Target, general stress protein from Pseudomonadota: MATPTEMTAAFWKSIKSDRTVMLGLGTDREVHPRPMTALIEGDADGPVWFFTAVGTDLAESIRAPREAFFTLASKDHELFATVHGRITHDLDREMIDRLWNPFVAAWYEDGKDDPKLALLRFDVDTAQLWLNGSSLVAGVKAVLGVDPKRDYRDKVAKVRLDNRGSDARH

Starting nanobody, numbered sequentially along the chain: QVQLQESGGGLVQAGGSLRLSCAASGSTSGLVSMGWYRQAPGKQRELVAVIILTEILYADSVKGRFTISRDNAKNTVYLQMDSLRPEDTAVYYCNAVILGYSLEQYWGQGTQVTVSS

Backbone model:
């Protein structure tokens, strides 16, 4: 059984390797998530960053920090997650330089100086993590009530990821 | 923002067959499960069949008679119901589970299946 620390490490590893997540604004189940490339500075802990474009619905929907979430299904299907936090614009030229890479560059014809370039900062609060397809199936069975005598609680972790790491206490 | 549209219900003689369909539309990214429940008058709603990722589950009462299948390209699940019995008479509801802000269930409006003896 994976510990919260091990699950948190798997999460950050998956972000660095897969990068594609589904980003949604707000907490309403009617929110329509969209695919985005997730970037982090360093190896773990801290904001998740998203490049986008001025004038898009996404960029224009974020006028001030607001609630957001993203979901992740790793390519090897060894991790599934829903991550909750707050998202805002953070147009820091130094941060743009630090996060810039060939995958990001492919989206901007004028490079780092492209006038449409926008950078979003996602401050992570909590996440629910499932460390394989079997644990996600167990989570779905619990929601459906398929086997009400079976205890699925050890198949799901809820962790705090931001500046507190895997430990929700200081 | 997921809508589920069932079709294929109706009246059938005992021993006959029906095929139910349920199409999911709207925000279907993150769809992890689709399946069928049923509710007969005066009874609790019960699971009939469900596909969760790649795992398929059937209620004991329908094993060998019902077959669930899926067309992922169309986000559509089917329930082939063979050797129908009067006890299968119920409203059949489509169900979906989406991984989004949380694991969230969505339900269809239901379709009536009536099996006459």
């Amino acid at each position: 059984m994976a510990t919260p620390t091990e699950m948190t490490a798997a999460f950050w590893k998956s972000i660095k390797s897969d990068r594609t997540v589904m980003l949604g604004l707000g907490t309403d189940r009617e929110v329509h998530p969209r695919p985005m490339t997730a970037l982090i500075e360093g190896d773990a802990d801290g904001p998740v960053w998203f490049f986008t474009a001025v004038g898009t619905d996404l960029a224009e929907s974020i006028r001030a920090p607001r609630e957001a979430f993203f979901t992740l299904a790793s390519k090897d299907h060894e991790l599934f997650a829903t991550v909750h936090g707050r998202i805002t614009h953070d147009l820091d030229r130094e941060m743009i330089d630090r996060l810039w890479n060939p995958f990001v560059a492919a989206w901007y014809e004028d490079g780092k100086d492209d006038p449409k370039l926008a950078l979003l900062r996602f401050d992570v609060d909590t996440a629910q993590l499932w460390l394989n397809g079997s644990s996600l199936v167990a989570g779905v069975k619990a929601v459906l009530g398929v086997d009400p005598k079976r205890d699925y609680r050890d198949k799901v972790a809820k962790v705090r990821l931001d500046n507190r790491g895997s430990d929700a206490r200081h | 923002q997921v809508q589920l549209q069932e079709s294929g219900g109706g009246l059938v003689q005992a021993g006959g067959s029906l095929r139910l369909s349920c199409a999911a539309s709207g925000s279907t990214s993150g769809l992890v499960s689709m399946g069928w429940y049923r509710q007969a008058p005066g009874k609790q709603r019960e699971l009939v069949a469900v596909i969760i990722l790649t795992e398929i589950l059937y209620a004991d009462s329908v094993k060998g008679r019902f077959t669930i299948s899926r067309d992922n390209a169309k986000n559509t699940v089917y329930l082939q119901m063979d050797s129908l019995r009067p006890e299968d008479t119920a409203v059949y509801y489509c169900n979906a589970v989406i991984l989004g802000y949380s694991l969230e269930q969505y339900w269809g409006q239901g379709t009536q299946v009536t099996v006459s003896s």

Nothing was measured: all structures and binding effects below are computed predictions.

## Design 1

Ser27Tyr replaced a CDR1 serine that hydrogen-bonded to His32 in a target loop. Relative to the starting design, it seemed to favor predicted complex formation, and this became the running best. The tyrosine only grazed target Val31 and His32, but the binder's Gly26 backbone now bonded to His32, Glu104 formed a salt bridge with target Arg29, and Ile52 reached target Leu144. The benefit may have been indirect.

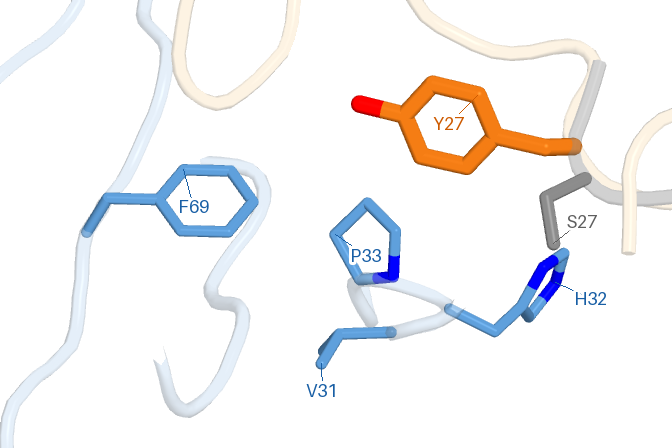
Ser27Tyr near target Val31, His32 and Pro33, with the old side chain gray, the new one orange and target residues blue. These views use one predicted model apiece and draw its polar contacts as dashes; the text counts only contacts that most of the models share.

## Design 2

Tyr27Ser, Ser33Ala and Tyr101Arg came together. In CDR1, Tyr27 had grazed the target loop and Ser33 had brushed target Val140 and Leu144. In CDR3, Tyr101 had packed against target Thr27, Phe69 and His84, with backbone bonds to Thr82 and His84. Predicted binding worsened sharply. No reliable complex emerged; losing the Tyr101 ring was a plausible but unisolated cause.

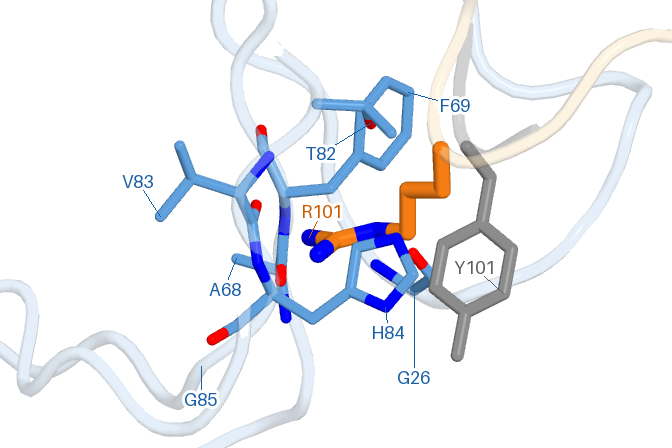
Tyr101Arg overlaid on the earlier pose, near target Phe69, Thr82 and His84.

## Design 3

Ser33Asn, Leu57Asp and Leu103Pro were combined. Ser33 and CDR2's Leu57 made marginal contacts, whereas CDR3's Leu103 nestled against target Trp130 and helix residues Leu136, Gly139, Val140 and Val143. Under this variant, modelled interaction was strongly disfavored. Its placement became uncertain. Proline may have distorted CDR3 and underfilled that hydrophobic patch, though the other substitutions could have contributed.

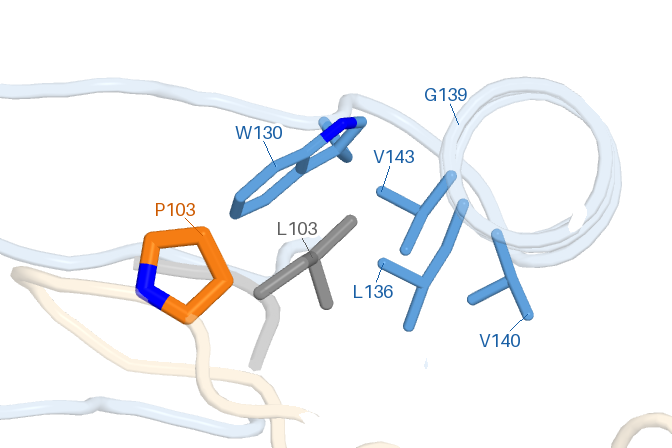
Leu103Pro superposed on the earlier pose, beside target Trp130, Leu136 and Val140.

## Design 4

Tyr27Val removed the ring that skimmed target Val31 and His32. Relative to the running best, it seemed to leave predicted complex formation about the same, so tyrosine stayed. Valine made no lasting contact, while binder Tyr106 gained a bond to the target's Arg29 backbone. The ring's own contacts apparently mattered little.

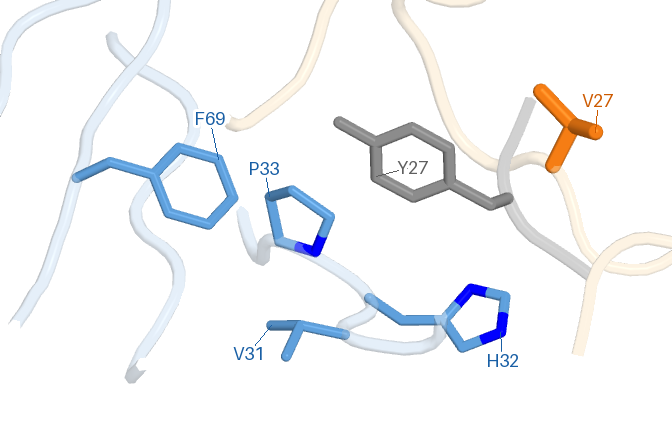
Tyr27Val near target Val31, His32 and Pro33.

## Design 5

Ser102Gly altered a CDR3 residue with no persistent target contact. Predicted binding held, and serine was kept. Glycine lightly touched target Thr82 and Gln128. Binder Leu99 gained packing against target Thr71, while the Gly26 and Ile52 contacts acquired in design 1 disappeared. The serine side chain seemed dispensable.

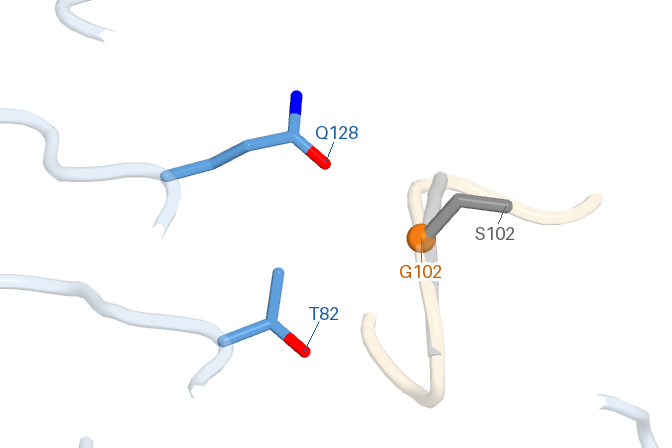
Ser102Gly beside target Thr82 and Gln128.

## Design 6

Gly100Arg added a side chain where CDR3 made a backbone hydrogen bond to target Thr82. Under this variant, computed interaction was essentially unaffected, and glycine remained. Arginine preserved that bond, packed against target Phe69, and bonded to His32 and the backbones of Arg29 and Val31. However, binder Glu104 lost its salt bridge. That loss, or the cost of immobilizing a flexible charged chain, may have cancelled the gains.

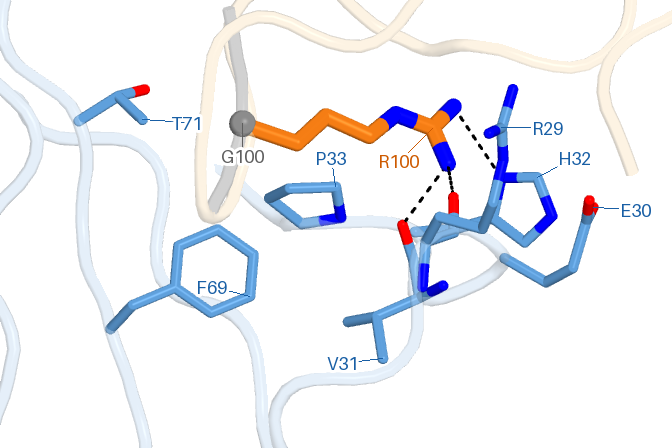
Gly100Arg among target Arg29, Val31, His32 and Phe69.

## Design 7

Ser33Val, Gly100Thr and Tyr101Asn changed a marginal contact with the target helix and the CDR3 residues bonded to the target's Thr82 strand. Relative to the running best, they seemed to strongly disfavor predicted complex formation. The model found no dependable arrangement. Asparagine lacks tyrosine's broad packing surface, and branched threonine might have strained the backbone, but the effects could not be separated.

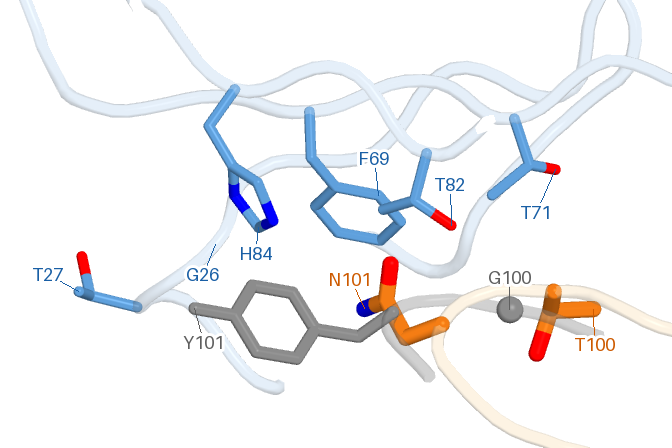
Tyr101Asn and Gly100Thr near target Phe69, Thr82 and His84.

## Design 8

Tyr27Ser, Gly100Arg and Tyr101Arg altered the light contact with target His32 and the segment lying along Thr82 and His84. Expected binding worsened greatly, leaving no trustworthy pose. The starting design had docked with Ser27, and Arg100 alone was tolerated, so suspicion fell on Arg101, although adjacent positive charges might have compounded the problem.

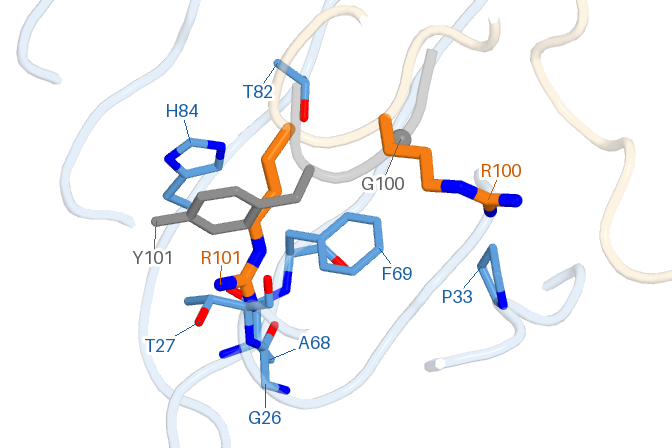
Tyr101Arg and Gly100Arg placed on the earlier pose, near target Pro33, Phe69 and His84.

## Design 9

Tyr101Phe removed the hydroxyl from the ring resting on target Thr27, Phe69 and His84. Under this variant, predicted interaction was about unchanged, and tyrosine was retained. Phenylalanine kept the packing and backbone bonds and also touched target Asp28. The ring, rather than its hydroxyl, appeared to do the work.

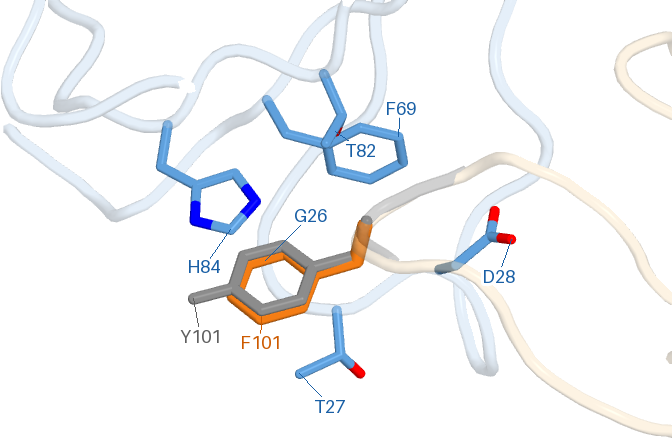
Tyr101Phe beside target Thr27, Asp28, Phe69 and His84.

## Design 10

Tyr27Lys put a positive charge where tyrosine grazed target Val31 and His32. Relative to the running best, it seemed to disfavor predicted complex formation. Lysine packed against His32, but binder Gly26 lost its bond there, and binder Ser29 and Leu99 lost packing against target Met22 and Thr82, respectively. With tyrosine and valine both outperforming serine and lysine, hydrophobic character here may have helped position the loops.

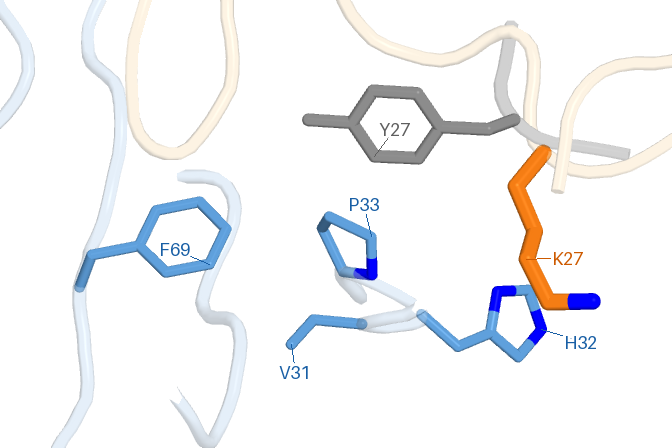
Tyr27Lys near target Val31, His32 and Pro33.

## Design 11

Leu99Phe, Gly100His and Gln105Leu all lay in CDR3. Leu99 had packed against target Thr82 and Trp130, Gly100 had bonded to Thr82, and Gln105 had touched target Val143 and Leu144 while bonding to the Val143 backbone. Computed binding worsened severely, with no credible docking. Phenylalanine may have crowded the strands, and leucine could not supply glutamine's side-chain bond; neither was tested alone.

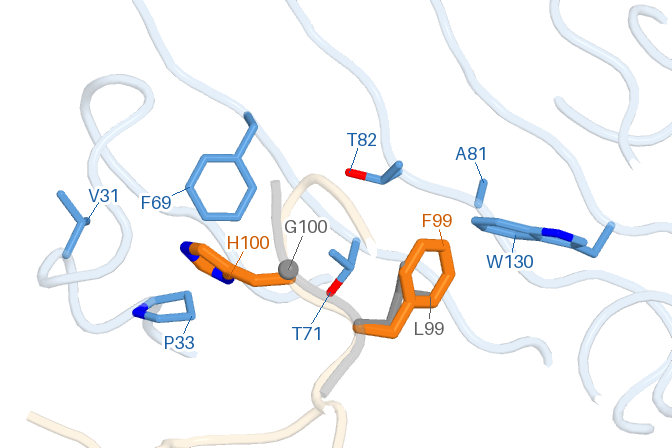
Leu99Phe and Gly100His overlaid on the earlier pose, near target Phe69, Thr82 and Trp130.

## Design 12

Val50Met and Leu53Tyr in CDR2 accompanied Tyr101Phe. Val50 had brushed target Leu144, Leu53 had rested on helix residues Gly133, Leu136 and Val137, and Tyr101 lay against the strands. Under this variant, predicted interaction was heavily disfavored, and the binding mode was unresolved. Since Phe101 alone was neutral, extra CDR2 bulk against the helix was the likelier cause.

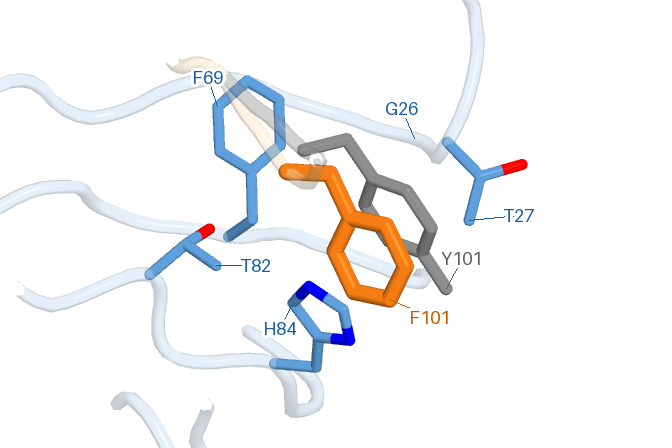
Tyr101Phe superposed on the earlier pose, beside target Thr27, Phe69 and His84.

## Design 13

Leu103Arg changed the residue seated between target Trp130 and the helix bearing Leu136, Val140 and Val143. Relative to the running best, it seemed to strongly disfavor modelled complex formation. This substitution alone erased any convincing pose, probably because it forced a charge into a hydrophobic patch with no acidic partner.

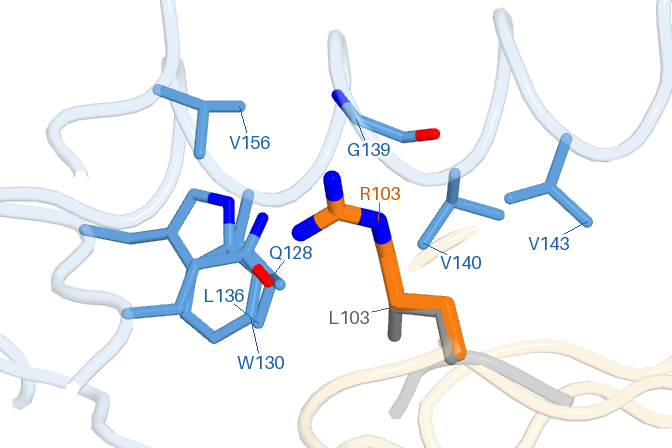
Leu103Arg placed on the earlier pose, among target Trp130, Leu136, Val140 and Val143.

## Design 14

Gly26Ser altered the CDR1 residue whose backbone bonded to target His32. Predicted binding held, and glycine stayed. Serine had no consistent contact, while binder Val32 gained packing against target Leu136. The His32 bond therefore looked expendable.

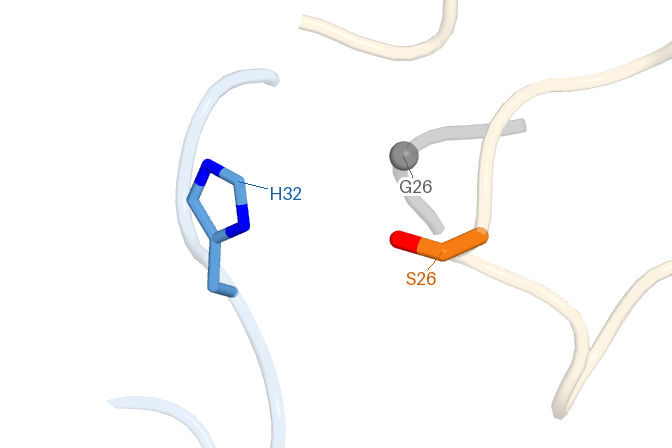
Gly26Ser beside target His32.

## Design 15

Glu55Tyr, Gly100Gln and Glu104Trp came together. Glu55 in CDR2 and Glu104 in CDR3 had formed salt bridges with target Lys141 and Arg29, respectively; Gly100 had bonded to Thr82. Under this variant, predicted interaction was favored, and it became the running best.

Tyr55 packed against target Val137 and Lys141 and hydrogen-bonded to the lysine. Gln100 kept the backbone bond and reached target Phe69, while Trp104 lay against target Asp28 and Arg29. Binder Tyr27, Val32 and Leu99 gained packing, whereas Gly26, Ile52 and Leu53 each lost some contact. Aromatic rings covering long basic side chains may have outweighed salt bridges weakened by water, but no substitution could be credited individually.

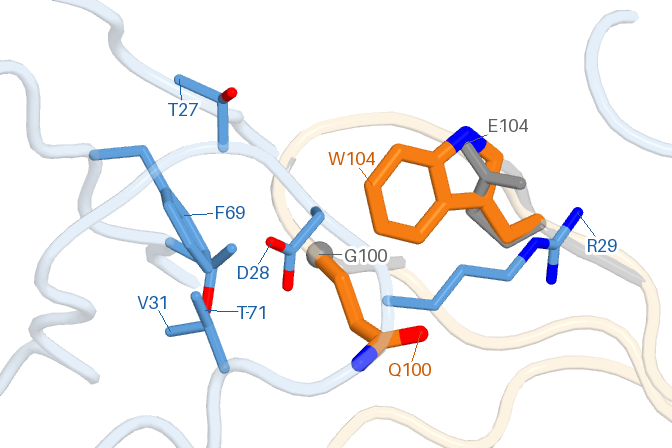
Gly100Gln and Glu104Trp near target Asp28, Arg29 and Phe69.

## Design 16

Ile52Trp, Leu103Val and Trp104Gln followed. CDR2's Ile52 had packed against target Val137 and Val140, Leu103 against Trp130 and the helix, and Trp104 against Asp28 and Arg29. Relative to the running best, they seemed to greatly disfavor predicted complex formation. No reliable placement remained. Tryptophan may have crowded the helix, valine may have been too short, or glutamine may have given up useful packing.

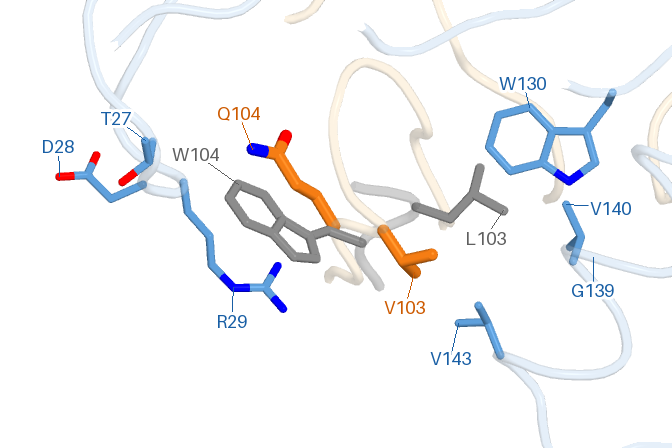
Leu103Val and Trp104Gln overlaid on the earlier pose, near target Arg29, Trp130 and Val140.

## Design 17

Leu53Asn replaced the CDR2 leucine resting on target Gly133 and Leu136. Expected binding worsened drastically, and the model could no longer place the nanobody with confidence. Asparagine is close to leucine in size, so polarity against this nonpolar helix surface was the likely problem.

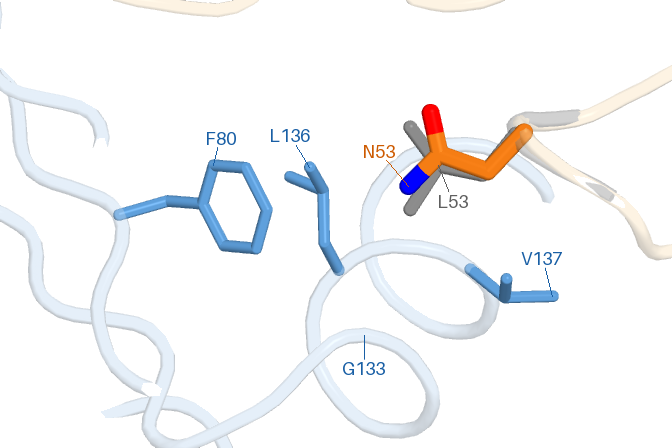
Leu53Asn superposed on the earlier pose, near target Gly133, Leu136 and Val137.

## What the predictions favor

Design 15 was best overall, with a confidently modelled interface and far better predicted binding than the start. It carried Ser27Tyr, Glu55Tyr, Gly100Gln and Glu104Trp.

Final sequence: QVQLQESGGGLVQAGGSLRLSCAASGYTSGLVSMGWYRQAPGKQRELVAVIILTYILYADSVKGRFTISRDNAKNTVYLQMDSLRPEDTAVYYCNAVILQYSLWQYWGQGTQVTVSS

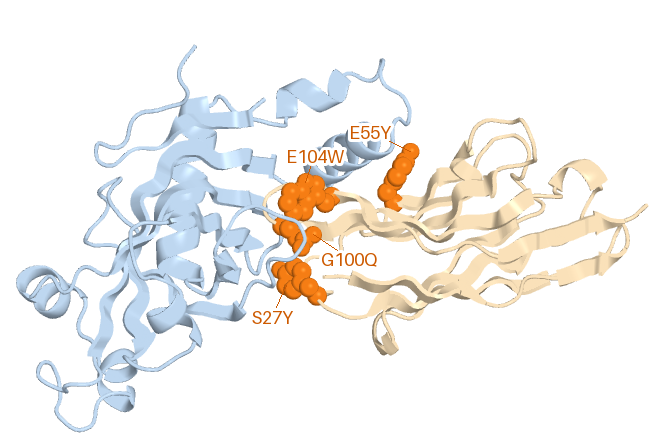
The whole final complex, with the target pale blue, the binder pale orange and side chains that differ from the start as orange spheres.

The predictions favor hydrophobic coverage of the target's Gly133–Leu144 helix and neighboring Trp130. Binder Leu53 and Leu103 had the clearest support, since a polar or charged replacement at either sufficed to lose the pose. Binder Ile52, Val97 and Leu99 extended this packing, while Gln105 and framework Tyr37 bonded to the helix backbone.

Along the target's Thr82–His84 strand, the predictions favor backbone hydrogen bonds from binder positions 100 and 101, with tyrosine or phenylalanine at 101. Position 100 accommodated long polar side chains, 27 preferred tyrosine or valine, and 26 and 102 tolerated swaps between glycine and serine. Aromatics at 55 and 104, facing target Lys141 and Arg29, were favored in combination with Gln100.

The substitutions to avoid are asparagine at 53, arginine at 103 and lysine at 27. Losing the ring at 101, changing the shape of 103 or enlarging the CDR2 residues at 50, 52 and 53 also looked risky, though that evidence came only from combined substitutions.